# Mutations in a minibinder against a Neorhizobium putative transcriptional regulator

A helical phenylalanine, surrounded by five binder side chains in the starting complex, marked the site on the target, a putative transcriptional regulator from Neorhizobium. All structures were computed and each mutation's effect was inferred from the modelled interface, so nothing was measured.

Target sequence: MATLRINIATASDIIADFEASRNPGKPTYSFATWQDLHAALTPNRVAILAAMKNRGGMTMREVSRLVKRDFRPVHADLAGLLKIGLLDRHEAGVIFPYTDVHIDISDISKAA

Starting 68-residue minibinder: MSKSKYAEQALLELLAGKALNAYAIYEAFEKLHESPDGEALKKELKAAKDDIEKKVEIYKEFLKKYLQ

Here is the predicted structure of the unmutated complex.
Amino acid sequence: MATLRINIATASDIIADFEASRNPGKPTYSFATWQDLHAALTPNRVAILAAMKNRGGMTMREVSRLVKRDFRPVHADLAGLLKIGLLDRHEAGVIFPYTDVHIDISDISKAA
Amino acid sequence: MSKSKYAEQALLELLAGKALNAYAIYEAFEKLHESPDGEALKKELKAAKDDIEKKVEIYKEFLKKYLQ
């Protein structure tokens, strides 16, 4: 069972942690700022990830039917999620290969 | 080819600066330290002392060489 951790950390933060042997030990996707995270994870995109988690690969039209939204805006959201690397391409279409997502905003004060 | 894939991904993410797969970056850095250039990398990192921004540039430079 794999949970994706999403947090706020810059390249400098990640390298400092590596140098100090503070490996996260699990799948982690980091945004440099809260603003970057907020811009990338719109409510519609979060709903797509929530619907796709713990499922196999699926076509973009299957995702559209799953979230009950028009295909064109769903396709745009999926393309955006693929571009930032939160979704992967799959033989059957797209996949979100995690059972859950943990958004850790404990570091949000660093951006201030 | 997992180490080569992670190294290319790590370099692109460090250059773009938007979203970073921290786990992939850690894997790439470990492989870089294990590579033939690892001793030279360690020397440059030691010379950078506590300058993390300089260390970011050092890792980028060595990743470029590793991917040749």
């Amino acid at each position: 069972m794999a949970t994706l951790r999403i947090n706020i950390a810059t390249a400098s933060d990640i390298i400092a942690d590596f140098e100090a042997s503070r490996n996260p030990g699990k799948p982690t996707y980091s945004f440099a700022t809260w603003q970057d995270l907020h811009a990338a994870l719109t409510p519609n995109r979060v709903a797509i990830l929530a619907a796709m988690k713990n499922r196999g690969g699926m076509t973009m039209r299957e995702v559209s039917r799953l979230v009950k939204r028009d295909f064109r805006p769903v396709h745009a959201d999926l393309a955006g999620l693929l571009k930032i690397g939160l979704l992967d391409r799959h033989e059957a279409g797209v996949i979100f290969p995690y059972t859950d997502v943990h958004i850790d905003i404990s570091d949000i004060s660093k951006a201030a | 080819m997992s180490k080569s894939k992670y190294a290319e991904q790590a370099l692109l993410e460090l250059l773009a600066g938007k979203a970073l797969n921290a786990y992939a970056i850690y894997e790439a850095f470990e492989k870089l330290h294990e590579s033939p250039d690892g001793e030279a990398l360690k020397k440059e990192l030691k010379a950078a002392k506590d300058d993390i921004e300089k260390k970011v540039e050092i890792y980028k430079e060595f990743l470029k060489k590793y991917l040749q």

That phenylalanine, target Phe18, shared its helix with Ile14, Ile15 and Glu19, which faced the binder's second and fourth helices. A short binder strand lay alongside target residues Thr28 to Phe31. Each mutant was built on and compared with the best binder so far, called the working design.

## Ile25Ser

With Ile25Ser included, the binder was predicted to fall far short of the working design. Ile25, in the binder's second helix, had rested against target Ile14, whereas the mutant could not be placed reliably. A small, polar serine probably covered this hydrophobic spot poorly.

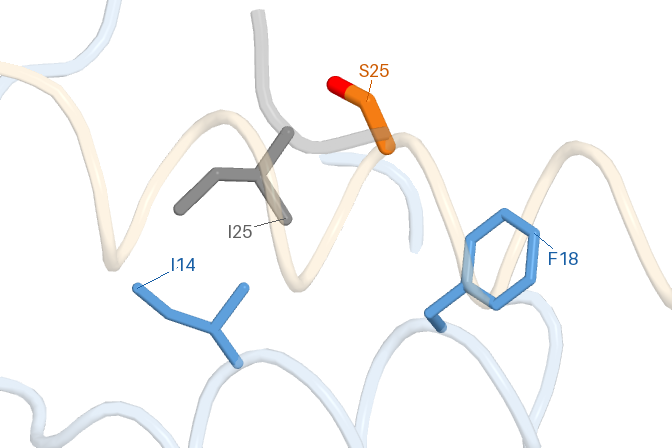
Ile25Ser overlaid on the earlier pose, with the old side chain gray, the new one orange, and target Ile14 and Phe18 blue. Throughout, dashed lines are the polar contacts of just the one model drawn; only those that persist from model to model count as bonds in the text.

## Glu30Gln

The modelled interaction of the Glu30Gln mutant lost strength against the working design. Both side chains lay against target Phe18 from the second helix, but binder Tyr26 lost its contact with target Ile14. The cost may therefore have been indirect.

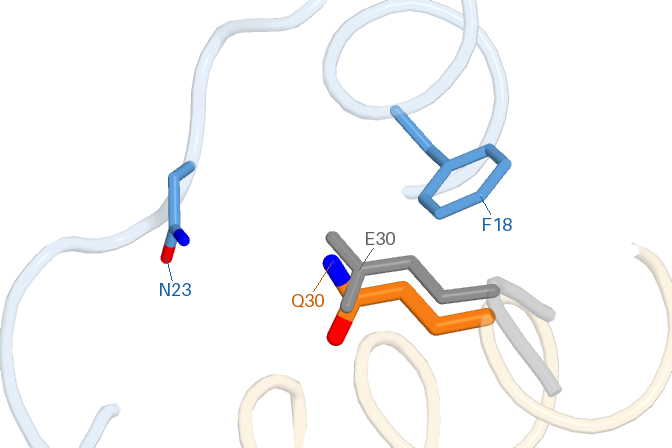
Glu30Gln with target Phe18 and Asn23.

## Glu53Gln

In the prediction, Glu53Gln left the binder about as sticky toward the target as before. Glu53, in the fourth helix, had only grazed target Ser12, and glutamine formed a hydrogen bond to it. That bond apparently added little, and the mutation was not kept.

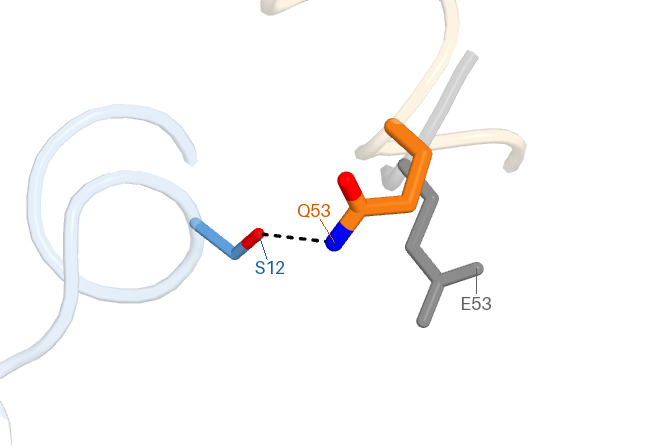
Glu53Gln with target Ser12.

## Tyr26Ile/Tyr59Phe

As long as it carried Tyr26Ile/Tyr59Phe, the binder was expected to underperform the working design. Binder Tyr26 had contacted target Ile14, Phe18, Asn23 and Pro24 and hydrogen-bonded to the Phe18 backbone. Binder Tyr59, in the fourth helix, had covered target Ile15 and Phe18 and hydrogen-bonded to Glu19. The mutant's placement was uncertain. Losing both hydroxyls and one ring plausibly mattered, but the two mutations could not be judged separately.

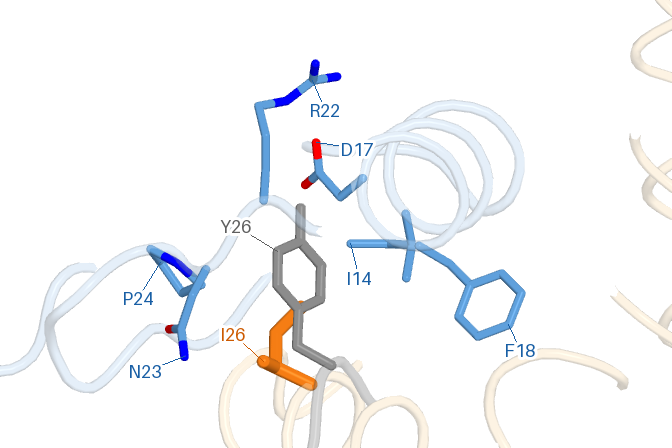
Tyr26Ile with target Ile14, Asp17, Phe18, Arg22, Asn23 and Pro24.

## Tyr59Leu

The computed interaction of the Tyr59Leu mutant was weaker than that of the working design. Leucine still touched target Ile15 but gave up Phe18 and the hydrogen bond to Glu19. Neighbouring contacts shifted too: binder Tyr26, for example, left target Phe18 and bonded to Asp17. Hydrophobicity alone seemed unable to replace tyrosine's reach and polar tip.

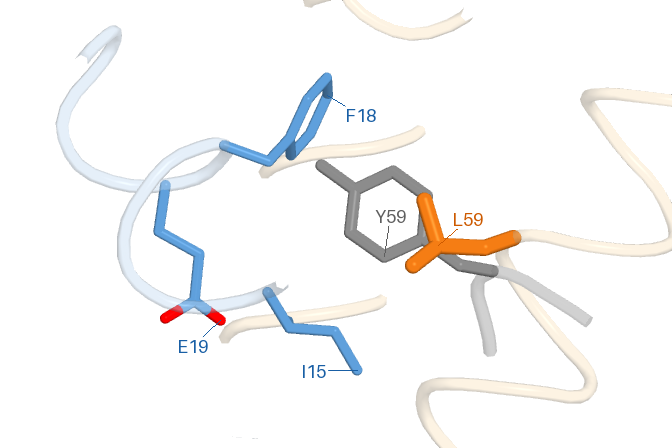
Tyr59Leu with target Ile15, Phe18 and Glu19.

## Ala22Glu/Phe29Gln

In the model, Ala22Glu/Phe29Gln made the binder less sticky toward the target. In the binder's second helix, Ala22 had sat against target Ile14 and Thr28, sharing a backbone hydrogen bond with the latter, while Phe29 had covered target Ile15 and Phe18. No dependable arrangement emerged for the mutant. Either polar replacement could have been a poor match for this largely nonpolar surface.

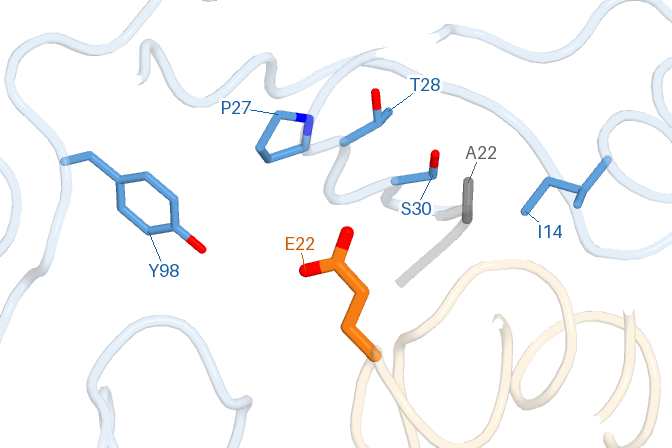
Ala22Glu overlaid on the earlier pose, with target Ile14, Pro27, Thr28, Ser30 and Tyr98.

## Gly17Met/Ala19Ile

With Gly17Met/Ala19Ile present, the binder was predicted to trail the working design by a wide margin. Gly17, in a binder loop, had brushed target Ala32, and Ala19, in the binder strand, had fitted against target Tyr29 and Phe31. The mutant's position was unresolved. Added bulk may have crowded the strand pairing, or the loop may have needed glycine's flexibility.

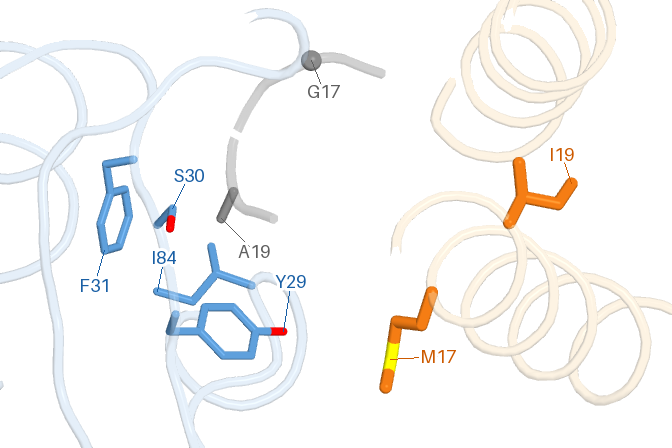
Gly17Met/Ala19Ile overlaid on the earlier pose, with target Tyr29, Ser30, Phe31 and Ile84.

## Ile25Arg/Glu30Arg

The interaction made by the Ile25Arg/Glu30Arg mutant lost much of its predicted strength. The original residues had contacted target Ile14 and Phe18, respectively, and the new complex was too uncertain to interpret. Long, charged side chains probably suited these hydrophobic partners badly. The loss echoed Ile25Ser, although Glu30Arg could also have contributed.

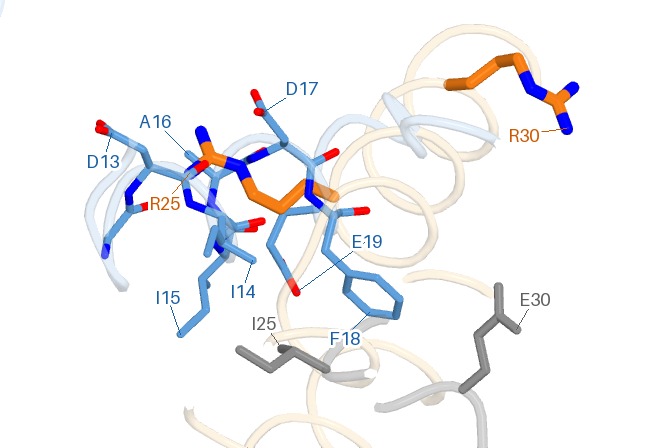
Ile25Arg/Glu30Arg overlaid on the earlier pose, with target Ser12 through Glu19.

## Leu20Met

In the prediction, Leu20Met rendered the binder far stickier toward the target. Like leucine, methionine at this strand position touched target Thr10, Ala11 and Ile14 and kept a backbone hydrogen bond with Ser30. New contacts arose elsewhere, between binder Lys18 and target Asp36 and between binder Val56 and target Ala11. The flexible, unbranched side chain may have let the partners settle together more closely. This mutant became the working design.

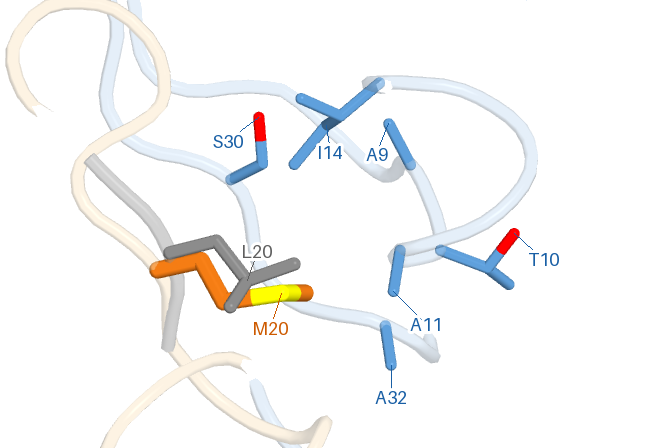
Leu20Met with target Ala9, Thr10, Ala11, Ile14, Ser30 and Ala32.

## Ile52Leu

With Ile52Leu added, the binder was expected to do far worse than the working design. Ile52, in the fourth helix, had leaned on target Ser12 and Ala16, and the mutant found no well-defined position. Because the two side chains match in size and are both hydrophobic, the difference in branching was a likely cause.

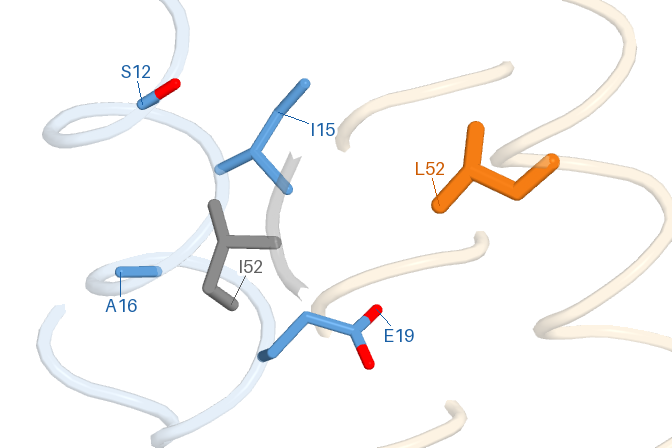
Ile52Leu overlaid on the earlier pose, with target Ser12, Ile15, Ala16 and Glu19.

## Glu30Tyr

The modelled interaction of the Glu30Tyr mutant roughly kept the strength of the working design. Tyrosine only skimmed target Phe18, where glutamate had made fuller contact, and binder Tyr23 lost a backbone hydrogen bond with target Thr28. A negative charge at binder position 30 thus seemed dispensable here, leaving the earlier glutamine result without a simple explanation. The mutation was not retained.

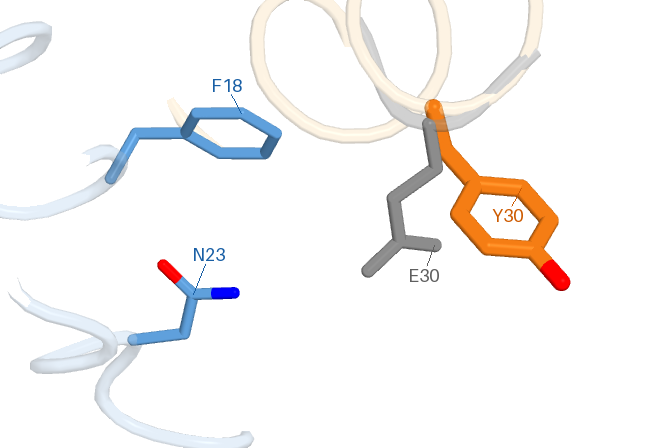
Glu30Tyr with target Phe18 and Asn23.

## Tyr26Ser/Leu45Tyr

As computed, Tyr26Ser/Leu45Tyr made the binder much less sticky toward the target. Binder Tyr26 had spanned target Ile14, Phe18, Asn23 and Pro24, while Leu45, in the binder's third helix, had scarcely reached target Glu19. The mutant could not be positioned with confidence. Removing the ring at position 26 was a plausible cause, but the added bulk at 45 could not be excluded.

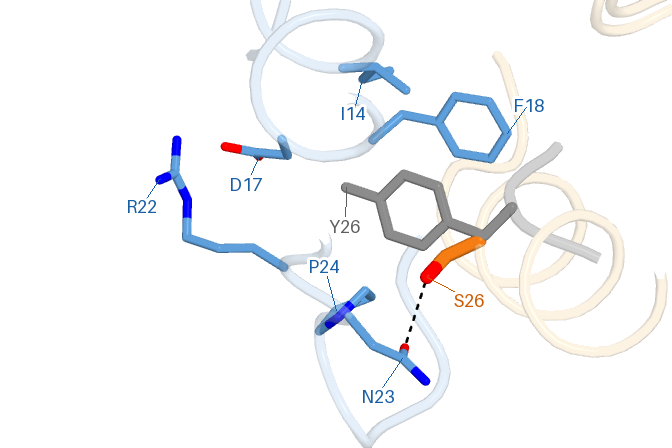
Tyr26Ser with target Ile14, Asp17, Phe18, Arg22, Asn23 and Pro24.

## Glu13Gln/His33Phe

As long as Glu13Gln/His33Phe was included, the binder was predicted to outbind the working design by a large margin. Glu13, in the first helix, had lacked a stable target contact, whereas glutamine hydrogen-bonded to the backbone of target Ile84. In the second helix, Phe33 met target Phe18 as histidine had. Binder Leu14 also gained contacts with target Ile14 and Ile15, and binder Met20 with target Ala32, although a few others disappeared. The amide's ability to donate a hydrogen bond, the less polar ring, or both may have helped. Both mutations joined the working design.

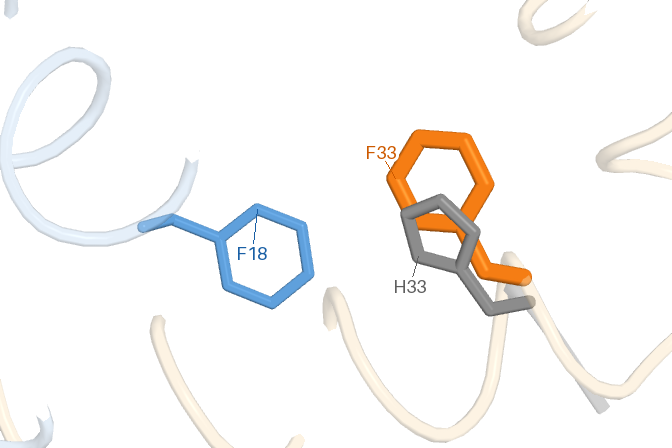
His33Phe with target Phe18.

## Leu15Lys/Glu30Gln

The predicted interaction of the Leu15Lys/Glu30Gln mutant weakened relative to the working design. Binder position 15, in the first helix, made no consistent target contact with either side chain, and position 30 stayed at the fringe of target Phe18. The recently gained contacts of binder Leu14 and Met20 were lost, while Tyr26 returned to target Ile14. The result agreed with Glu30Gln alone, so the lysine's share remained unknown.

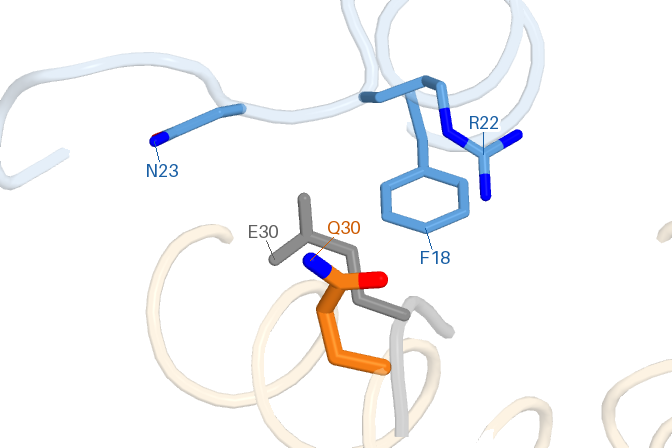
Glu30Gln with target Phe18, Arg22 and Asn23.

## Lys18Asn/Ala19Pro

Carrying Lys18Asn/Ala19Pro, the binder was expected to lag far behind the working design. In the binder loop, Lys18 had touched target Asp36 and paired backbone to backbone with Ala32. Asparagine hydrogen-bonded to both but lacked that pairing. Proline kept alanine's contacts with target Tyr29 and Phe31 and added Ile84. However, the hydrogen bonds from binder Gln13 to target Ile84 and from binder Tyr23 to target Thr28 vanished. Proline, which is rigid and lacks a backbone NH, may have distorted the strand, though its effect was not isolated.

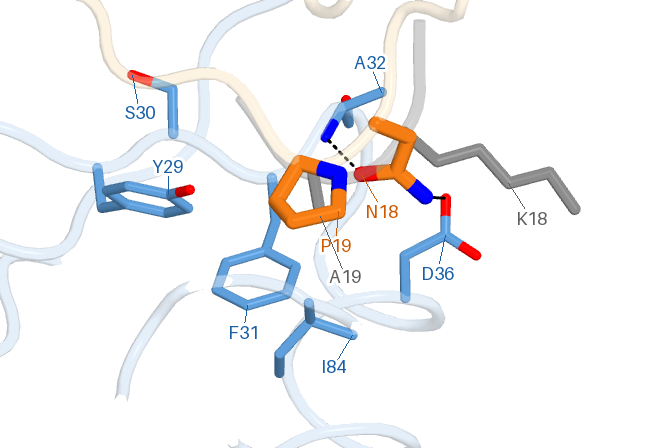
Lys18Asn/Ala19Pro with target Tyr29, Ser30, Phe31, Ala32, Asp36 and Ile84.

## Leu14Thr

In the model, Leu14Thr left the binder far less sticky toward the target. From the first helix, Leu14 had reached target Ala11, Ile14 and Ile15, and threonine held none of them steadily. Binder Gln13, Met20 and Ile25 also lost contacts. Threonine was probably too short and polar to complete this hydrophobic cluster.

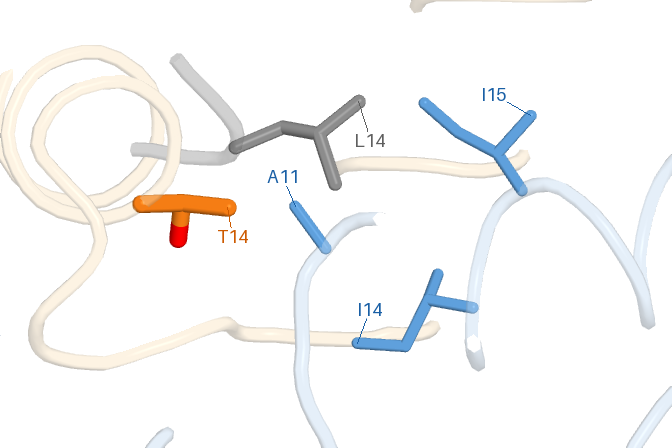
Leu14Thr with target Ala11, Ile14 and Ile15.

## Glu13Gln/Leu20Met/His33Phe and the preferences of the site

The best design overall carried Glu13Gln/Leu20Met/His33Phe. Its interface was modelled with confidence, and it was predicted to bind far better than the starting design.

Final sequence: MSKSKYAEQALLQLLAGKAMNAYAIYEAFEKLFESPDGEALKKELKAAKDDIEKKVEIYKEFLKKYLQ

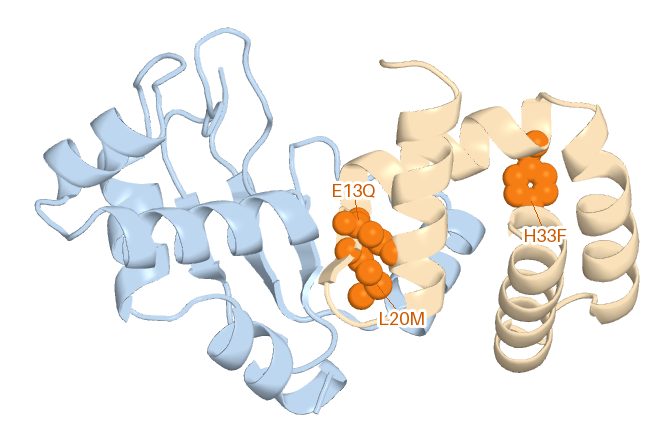
The final complex, with the target pale blue, the binder pale orange and the side chains of Glu13Gln/Leu20Met/His33Phe as orange spheres.

The predictions favored a closely fitted hydrophobic cover for the target helix. Binder Leu14, Met20 and Ile25 gathered around target Ile14, and aromatic rings at binder positions 26, 29, 33 and 59 surrounded target Phe18. Isoleucine was preferred to leucine at binder position 52, beside target Ala16. Target Glu19 was met by a salt bridge from binder Lys55 and a hydrogen bond from Tyr59.

Along the target strand, the favored design kept its backbone hydrogen bonds and small alanines at binder positions 19 and 22. Binder Gln13 and Phe33 were supported only as a pair. The predictions argued against short polar residues at binder positions 14 and 25, leucine at 59 and glutamine at 30. Less certainly, because the evidence came from double mutants, they also disfavored removing the ring at 26, adding bulk or proline around 17 to 19, and placing polar side chains at 22 and 29.